The target is a putative GNAT-family acetyltransferase from Streptococcus.

Target sequence: MLYREIQDSDIERLEELYQKEKWTSFKSHMIQSLKDKSHWVIAEEDGNICGFARYITDGVLTVYLCELIVATDFRQQGIGRSLIQEIFSRHVGLRIDLASFNDDFYDRLSFRKIGSAYRNYGERNTDS

Starting antibody Fv, numbered sequentially along its heavy (H:) and light (L:) chains, with target residues left unprefixed: VH: QVQLVQSGAEVKKPGASVKVSCKASGYSVSIFIIHWVRQAPGQGLEYMGWITINYGKTNYAQKFQGRVTMTRDTSISTVYMEVRRLRSDDTAVYYCATLFMEFDVWGQGTLVTVSS VL: DIVMTQSPSSLSASVGDRVTITCRASQNIEFALHWYQHEPGKAPKLLIYAADRLKGGVTSRFSGSGSGTDFTLTISTLQPEDFATYYCLQLYGLLWTFGGGTKVDIK

The predicted pose of the binder on its target:
């Protein structure tokens, strides 16, 4: 299992993984726009993308984990844990914060609930 | 299983250097952060610093700055910890460890004896 | 640097006793604290991680509590195999710090 940076050739497969998890706003053009504005860890074995994580960070205190997805066929192999461990090895000493939509998953990864997450939207530009 | 295997015991004279190796084996070892801890006779555990296998990034506790160098060879998943200008109070068992959440793996320890 | 003050430095207890060991951090470290058991000639063994989570395979006689600056390790019913030295470890900072250790002797 190789843990690497995102490449342009990954984008179609990443869209498939997002769509299978019902994260339908992550179309190829959105992923392309995010590619250079966030950080990615791609888990790959023999040319197959087995999972990935996308995060943002200030480089000083906080990593915010935006999405973590493990492909269905590769679950229960510790890939989710390894994706998080790779992020920590890139950013030693920084904390990882997230908003959980699956508490059992993150509890198994030894995260602790520290508060509530809130979301609001600014005005949206419809001319995208 | 993940294992950390260290090099054998060493006897050194004051002023010499020692380089202890720690080989990681098992699943996805390249993403490990390797920590070094020592224990002198009759003393508590003392943290020395860390190195990342993948990136070779290092940080040393202030007591060891300038005397300790950590390096790695990714091709054999091995890290090295070198203590230079050895003194008698550097006599200790040196451990490498990888600690991640509940994941707790330690090397077997390497006794370094510094004596005239 | 974050200083970890561990107490007591040693204690004697009988099999079956409840034992408590404390660590105090010089600043708020949230829940970033581990508890280790160490026997001479062996590598340290993780008992409790993230202040209060029991590591898999560790007997439930061990428990951890606390957050912020004050932390406690408890052995509910001391067994002969529990005499060892116990250390807390803070993981909040970029560089880690052990407490001074608590040696537990069987009476």
């Amino acid at each position: 299992m190789l843990y690497r940076e995102i490449q342009d050739s990954d984008i179609e497969r990443l869209e498939e993984l997002y769509q299978k998890e019902k994260w339908t706003s992550f179309k190829s053009h959105m992923i392309q726009s995010l590619k250079d504005k966030s950080h990615w860890v791609i888990a790959e074995e023999d040319g197959n993308i087995c999972g990935f994580a996308r995060y943002i960070t200030d480089g000083v205190l906080t990593v915010y984990l935006c999405e973590l997805i493990v492909a269905t066929d590769f679950r229960q192999q510790g890939i989710g844990r390894s994706l998080i461990q790779e992020i920590f090895s890139r950013h030693v000493g920084l904390r990882i914060d997230l908003a959980s939509f699956n508490d059992d998953f993150y509890d198994r990864l030894s995260f602790r609930k520290i508060g509530s997450a809130y979301r609001n939207y600014g005005e949206r530009n419809t001319d995208s | 299983q993940v294992q950390l295997v260290q090099s054998g015991a060493e006897v050194k004279k004051p002023g010499a250097s020692v380089k202890v190796s720690c080989k990681a084996s098992g699943y996805s070892v390249s993403i490990f952060i390797i920590h070094w801890v020592r224990q002198a006779p009759g003393q508590g555990l003392e943290y020395m610093g860390w190195i990342t296998i993948n990136y070779g990034k290092t940080n040393y506790a202030q007591k060891f700055q300038g005397r300790v160098t950590m390096t790695r060879d990714t091709s054999i998943s091995t890290v090295y910890m070198e203590v230079r200008r050895l003194r008698s109070d550097d006599t200790a068992v040196y451990y490498c460890a990888t600690l991640f959440m509940e994941f707790d793996v330690w090397g077997q320890g390497t006794l370094v004896t510094v004596s005239s | 640097d974050i200083v970890m003050t561990q107490s007591p430095s040693s204690l004697s207890a009988s099999v079956g006793d409840r034992v408590t060991i404390t660590c105090r951090a010089s600043q708020n470290i949230e829940f970033a604290l581990h508890w280790y058991q160490h026997e001479p000639g062996k590598a340290p063994k993780l008992l409790i991680y993230a202040a209060d989570r029991l590591k898999g395979g560790v007997t439930s006689r061990f428990s951890g509590s606390g957050s912020g600056t004050d932390f406690t390790l408890t052995i509910s019913t001391l067994q002969p195999e529990d005499f060892a030295t116990y250390y807390c470890l803070q993981l909040y900072g970029l560089l880690w710090t052990f407490g001074g250790g608590t040696k537990v002797d069987i009476k």

All structures and outcomes here come from computed predictions, not from measured affinities.

Changing S to D at position H:28 is predicted to be favorable for binding. In the starting design, this CDR-H1 serine only grazes M1, Y3 and S82. The aspartate hydrogen bonds to Y3 and S82 and rests against Y3, probably because its carboxylate is well placed to accept bonds from both hydroxyls. This design becomes the template, the one on which further changes are made.

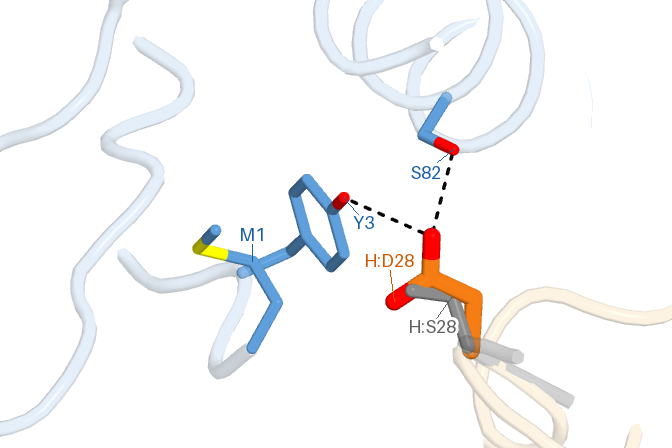
S to D at H:28 beside M1, Y3 and S82, with the old side chain gray, the new one orange and target residues blue. Each close-up shows one of several predicted models, with close polar atoms joined by dashes; the discussion ignores those that don't recur across predictions.

With Y to N at position H:55, the complex is predicted to hold together far less tightly than the template. The CDR-H2 tyrosine hydrogen bonds to E86 and R90 and lies against S89 and R90, all on one helix. The variant cannot be placed reliably on the target. Asparagine is polar too, but may lack the reach and flat surface that a ring offers.

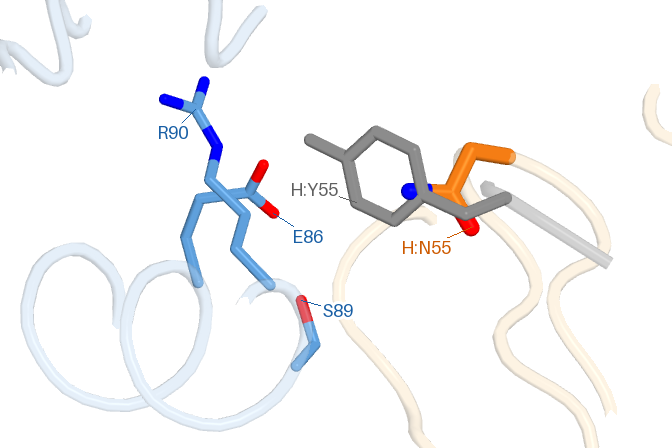
Y to N at H:55, with E86, S89 and R90.

If D to S at H:28, F to P at H:32 and E to D at H:102 are introduced together, the predicted verdict is severe impairment. No dependable binding arrangement emerges. The design gives up the aspartate that bonds to Y3 and S82, while H:F32 and H:E102 have little target contact to lose. Proline could distort CDR-H1, but the cost cannot be assigned to any one change.

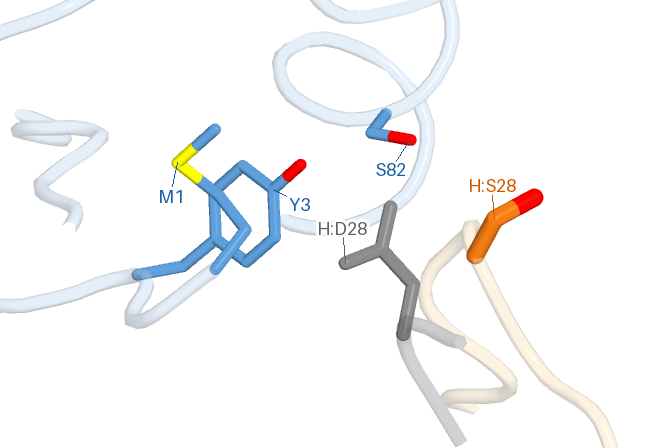
D to S at H:28 near M1, Y3 and S82, with the variant overlaid on the earlier design's pose.

Y to H at position H:55 is expected to leave the antibody about as able to bind as before. Histidine keeps the hydrogen bond to E86 and the packing against S89 and R90, losing only the bond to R90. Set beside the asparagine result, this suggests that a polar ring matters more than that particular bond. The template keeps its tyrosine.

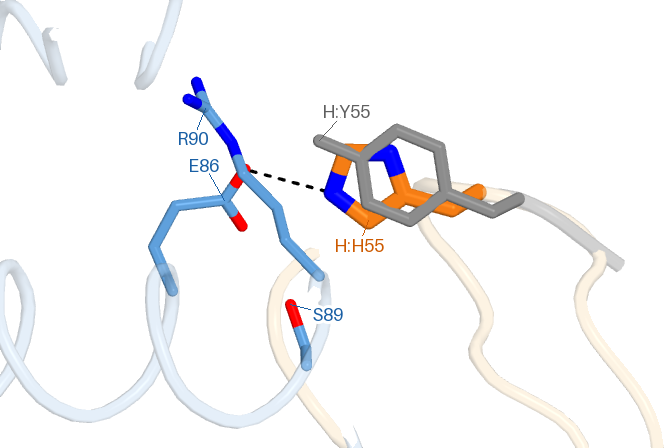
Y to H at H:55, with E86, S89 and R90.

Combining I to L at H:33 with F to V at H:100 is predicted to be highly unfavorable. In the template, H:I33 touches S89 and V92, and H:F100 in CDR-H3 spreads across R81, I84, Q85 and F88. The variant has no trustworthy docked structure. Both replacements are hydrophobic, but valine is much smaller than phenylalanine and leucine branches differently from isoleucine, so either could spoil the fit.

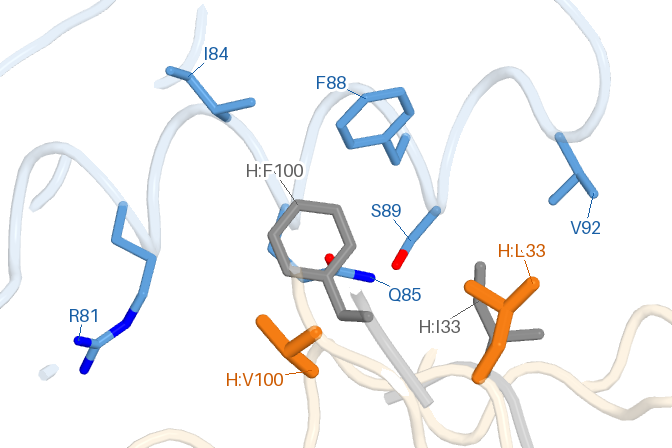
I to L at H:33 and F to V at H:100, with R81, I84, Q85, F88, S89 and V92.

The modelled complex carrying D to A at H:28 and M to I at H:101 is less tight than the template. Alanine still touches Y3 but cannot hydrogen bond to it or to S82. Isoleucine contacts L109 and S110 just as methionine does. The lost bonds are the more visible explanation, although a cost from the branched isoleucine is not excluded.

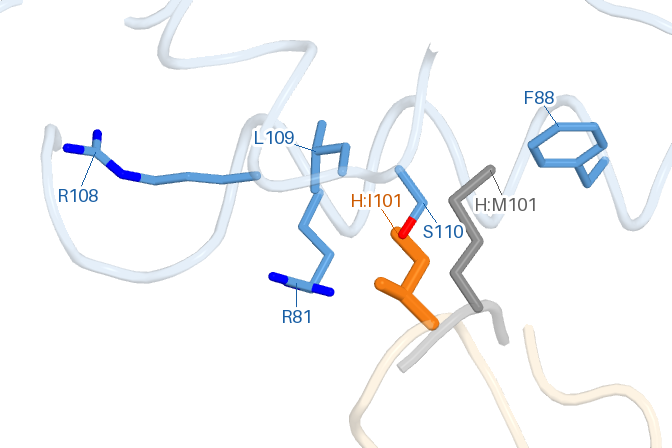
M to I at H:101, with R81, F88, R108, L109 and S110.

If D to S at H:28, F to H at H:100 and A to G at L:50 are made together, a large impairment is predicted. The antibody's placement becomes uncertain. Besides removing the aspartate, the design puts a polar ring against the hydrophobic I84 and F88. L:A50 bonds to R112 through its backbone, which glycine could also do, though it may loosen CDR-L2. These effects cannot be separated here.

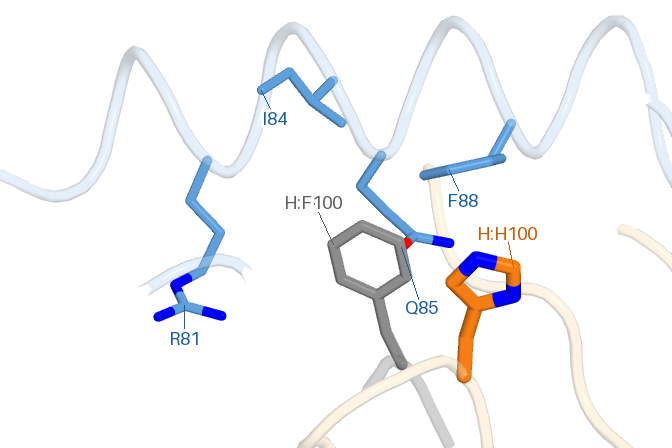
F to H at H:100, with R81, I84, Q85 and F88.

T to G at H:52 together with Y to D at L:49 is expected to leave the antibody much less able to bind. H:T52 only brushes S89 and V92, while the framework residue L:Y49 leans on S110. The variant settles into no reliable position. Trading a broad ring for a short acid may remove support for that target loop, and glycine may make CDR-H2 too flexible.

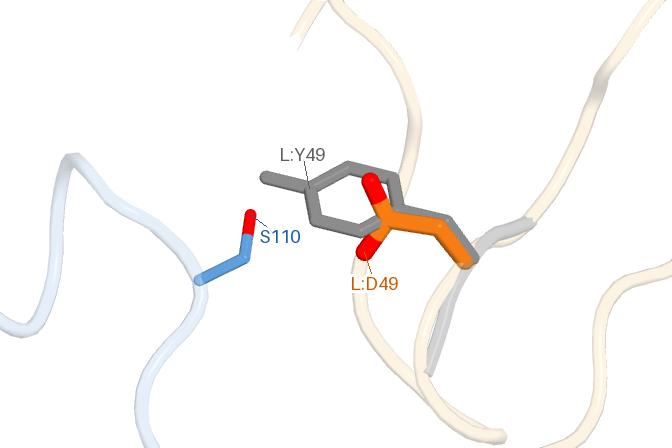
Y to D at L:49 near S110, with the variant overlaid on the earlier design's pose.

D to N at position L:52 is predicted to be roughly neutral for binding. The salt bridge from this CDR-L2 residue to R112 becomes a hydrogen bond. A similarly shaped polar partner therefore seems enough for the arginine, even without a charge. The template retains the aspartate.

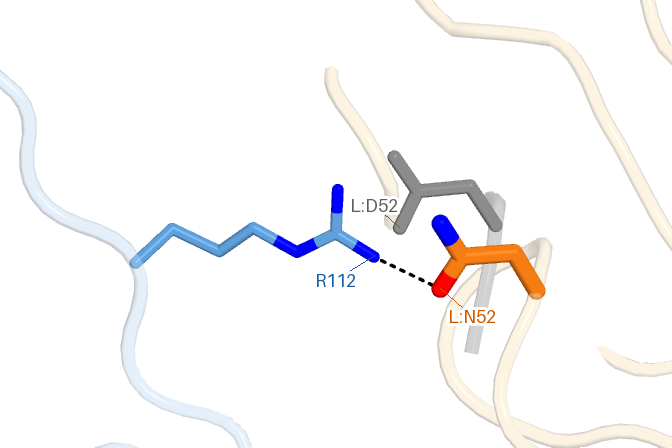
D to N at L:52, with R112.

With I to L at H:33 and L to K at L:94, the computed complex is far weaker than the template. Both original residues press on V92, and the variant yields no credible arrangement. Lysine would bring a charge up to a hydrophobic side chain. Leucine at H:33 again appears in a much weaker design, which casts suspicion on it without isolating its effect.

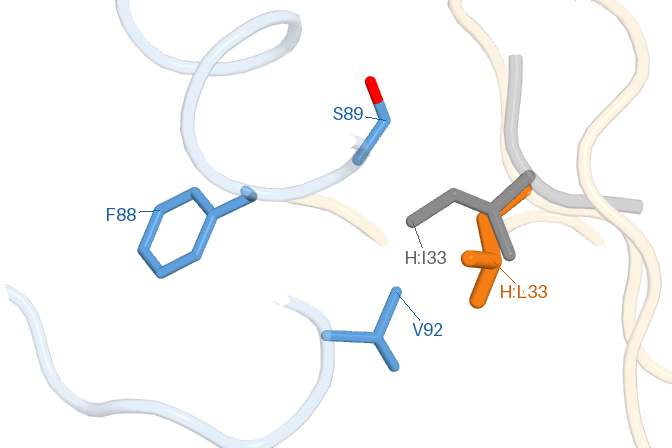
I to L at H:33, with F88, S89 and V92.

If I to T at H:31 and Y to H at H:55 are introduced, the predicted verdict is improvement. Threonine keeps isoleucine's contacts with Y3, Q85 and E86, gives up S82 and adds a hydrogen bond to Q85. Histidine bonds to E86 and packs along E86, S89 and R90, without tyrosine's bond to R90. Elsewhere, H:D28 settles against S82 and H:T52 against S89, while L:R53 loses its salt bridge with D107.

Since histidine alone made little difference, threonine is the likelier source of the gain, perhaps because a small polar residue suits this polar stretch of helix. The two may also cooperate, and both enter the template.

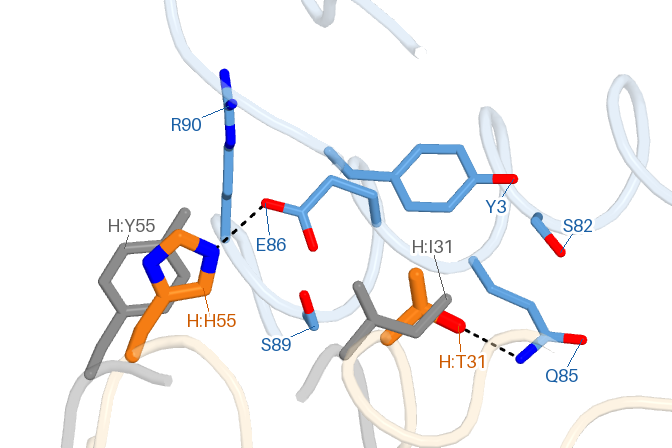
I to T at H:31 and Y to H at H:55, with Y3, S82, Q85, E86, S89 and R90.

The design with K to S at H:57, E to P at H:102 and L to N at L:94 is expected to bind better than the template. Serine drops lysine's hydrogen bond to the R90 backbone and only skims S89. Proline packs against R81, where the template's glutamate now forms a salt bridge. Asparagine in CDR-L3 exchanges packing on V92 for a hydrogen bond to its backbone. Contact with L109 also passes from H:M101 to H:F100.

Proline may steady CDR-H3 in a useful shape, and the new backbone bond may help, but neither is tested alone. All three changes are carried forward.

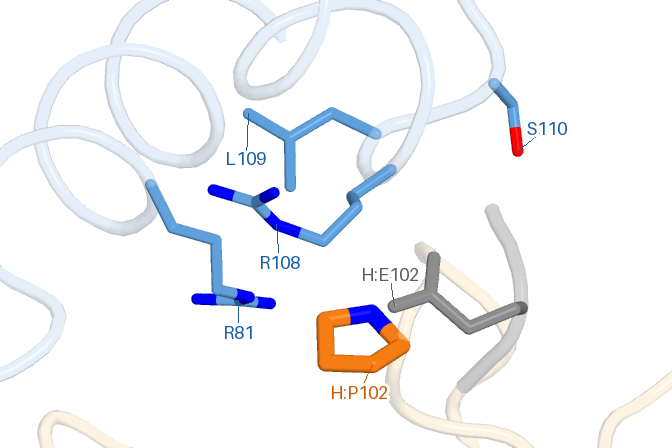
E to P at H:102, with R81, R108, L109 and S110.

F to D at position H:32 is predicted to be strongly unfavorable. The phenylalanine hardly reaches Q85, whereas the aspartate forms a salt bridge with R81, and H:T31 and L:N94 gain packing on S82 and V92. However, H:D28 loses its hydrogen bonds to Y3 and S82 and its packing on Y3. The ring probably supports the shape of CDR-H1, so a residue with little direct contact can still matter.

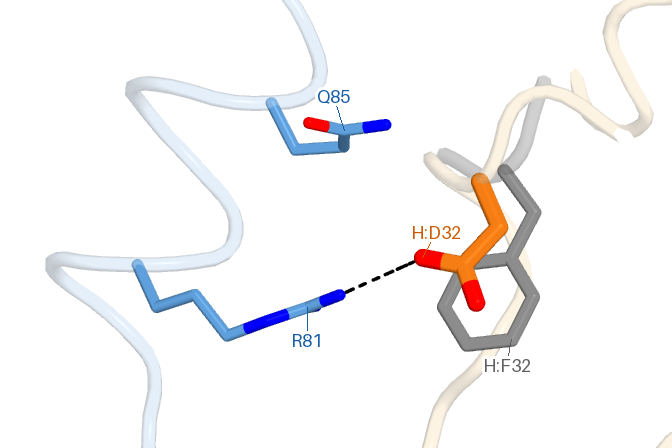
F to D at H:32, with R81 and Q85.

With D to S at H:28, H to Y at H:55 and F to L at H:100, the complex is modelled as less tight than the template. Serine manages both hydrogen bonds to Y3 and S82 this time, tyrosine restores the bond to R90, and the H:M101 backbone gains one to R81. Leucine, however, makes no consistent target contact, where phenylalanine covers R81, I84, Q85, F88 and L109. That loss is the likeliest cause, though the changes are not separated.

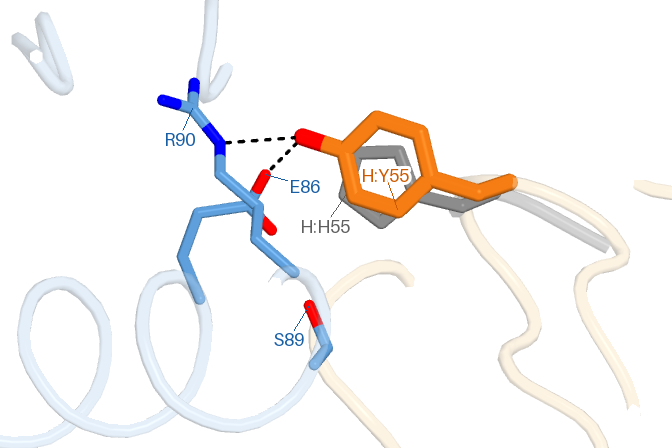
H to Y at H:55, with E86, S89 and R90.

If F to R at position H:100 is introduced, the predicted result is a major impairment. Of phenylalanine's partners, arginine keeps only F88. It also brings a positive charge to a largely hydrophobic patch bordered by R81. This single change supports what the combined changes involving valine, histidine and leucine suggest: the site prefers a large, nonpolar ring.

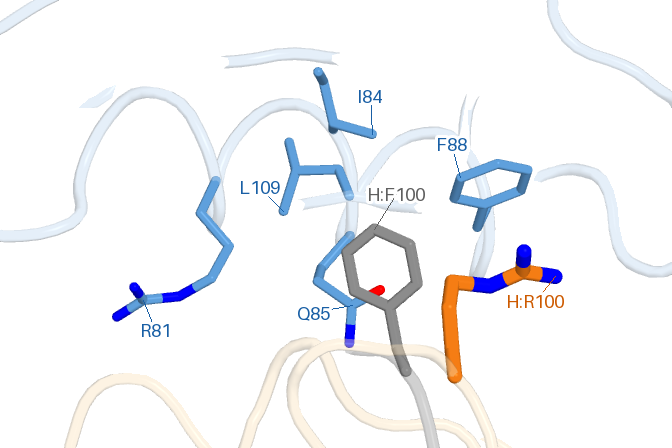
F to R at H:100, with R81, I84, Q85, F88 and L109.

T to W at H:52 with D to T at L:52 is expected to leave the antibody far less able to bind. In the template, H:T52 sits against S89 and L:D52 pairs with R112. No convincing complex is obtained for the variant. Tryptophan may be too bulky beside the helix, and threonine may not reach the arginine as aspartate and asparagine do. Either could be responsible.

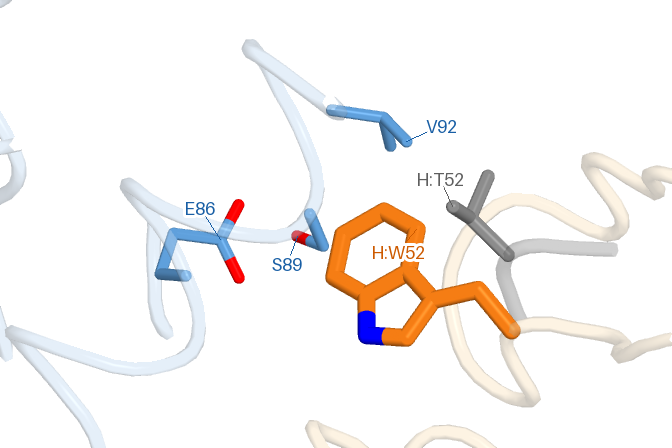
T to W at H:52, with E86, S89 and V92.

The best design overall carries H:D28, H:T31, H:H55, H:S57, H:P102 and L:N94. It has a confidently modelled interface and is predicted to bind far better than the starting antibody.

Final sequence: VH: QVQLVQSGAEVKKPGASVKVSCKASGYDVSTFIIHWVRQAPGQGLEYMGWITINHGSTNYAQKFQGRVTMTRDTSISTVYMEVRRLRSDDTAVYYCATLFMPFDVWGQGTLVTVSS VL: DIVMTQSPSSLSASVGDRVTITCRASQNIEFALHWYQHEPGKAPKLLIYAADRLKGGVTSRFSGSGSGTDFTLTISTLQPEDFATYYCLQLYGNLWTFGGGTKVDIK

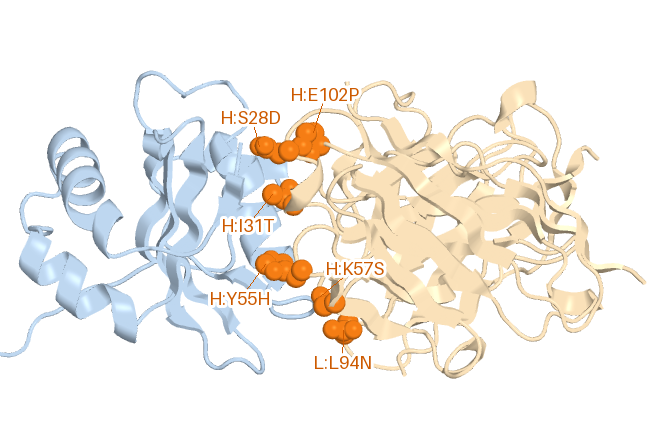
The whole final complex, with the target pale blue, the antibody pale orange and side chains that differ from the start as orange spheres.

Against this target, the predictions favor a hydrophobic anchor surrounded by well-placed polar groups. The anchor is phenylalanine at H:100, covering R81, I84, Q85, F88 and L109, with H:I33 and H:W50 nearby on V92. Along the helix, they favor aspartate at H:28 for Y3 and S82, a small polar threonine at H:31 for Q85, and histidine or tyrosine at H:55 for E86, S89 and R90. On the light chain, R112 accepts aspartate or asparagine at L:52, while L:Y49 rests on S110. Serine at H:57, proline at H:102 and asparagine at L:94 are supported only as a set.

The predictions argue against arginine at H:100, asparagine at H:55, and giving up the H:F32 ring for an acid, even one that gains a salt bridge. Smaller residues at H:100, leucine at H:33, glycine or tryptophan at H:52, aspartate at L:49, threonine at L:52 and lysine at L:94 also warrant caution, although each appears only alongside other changes.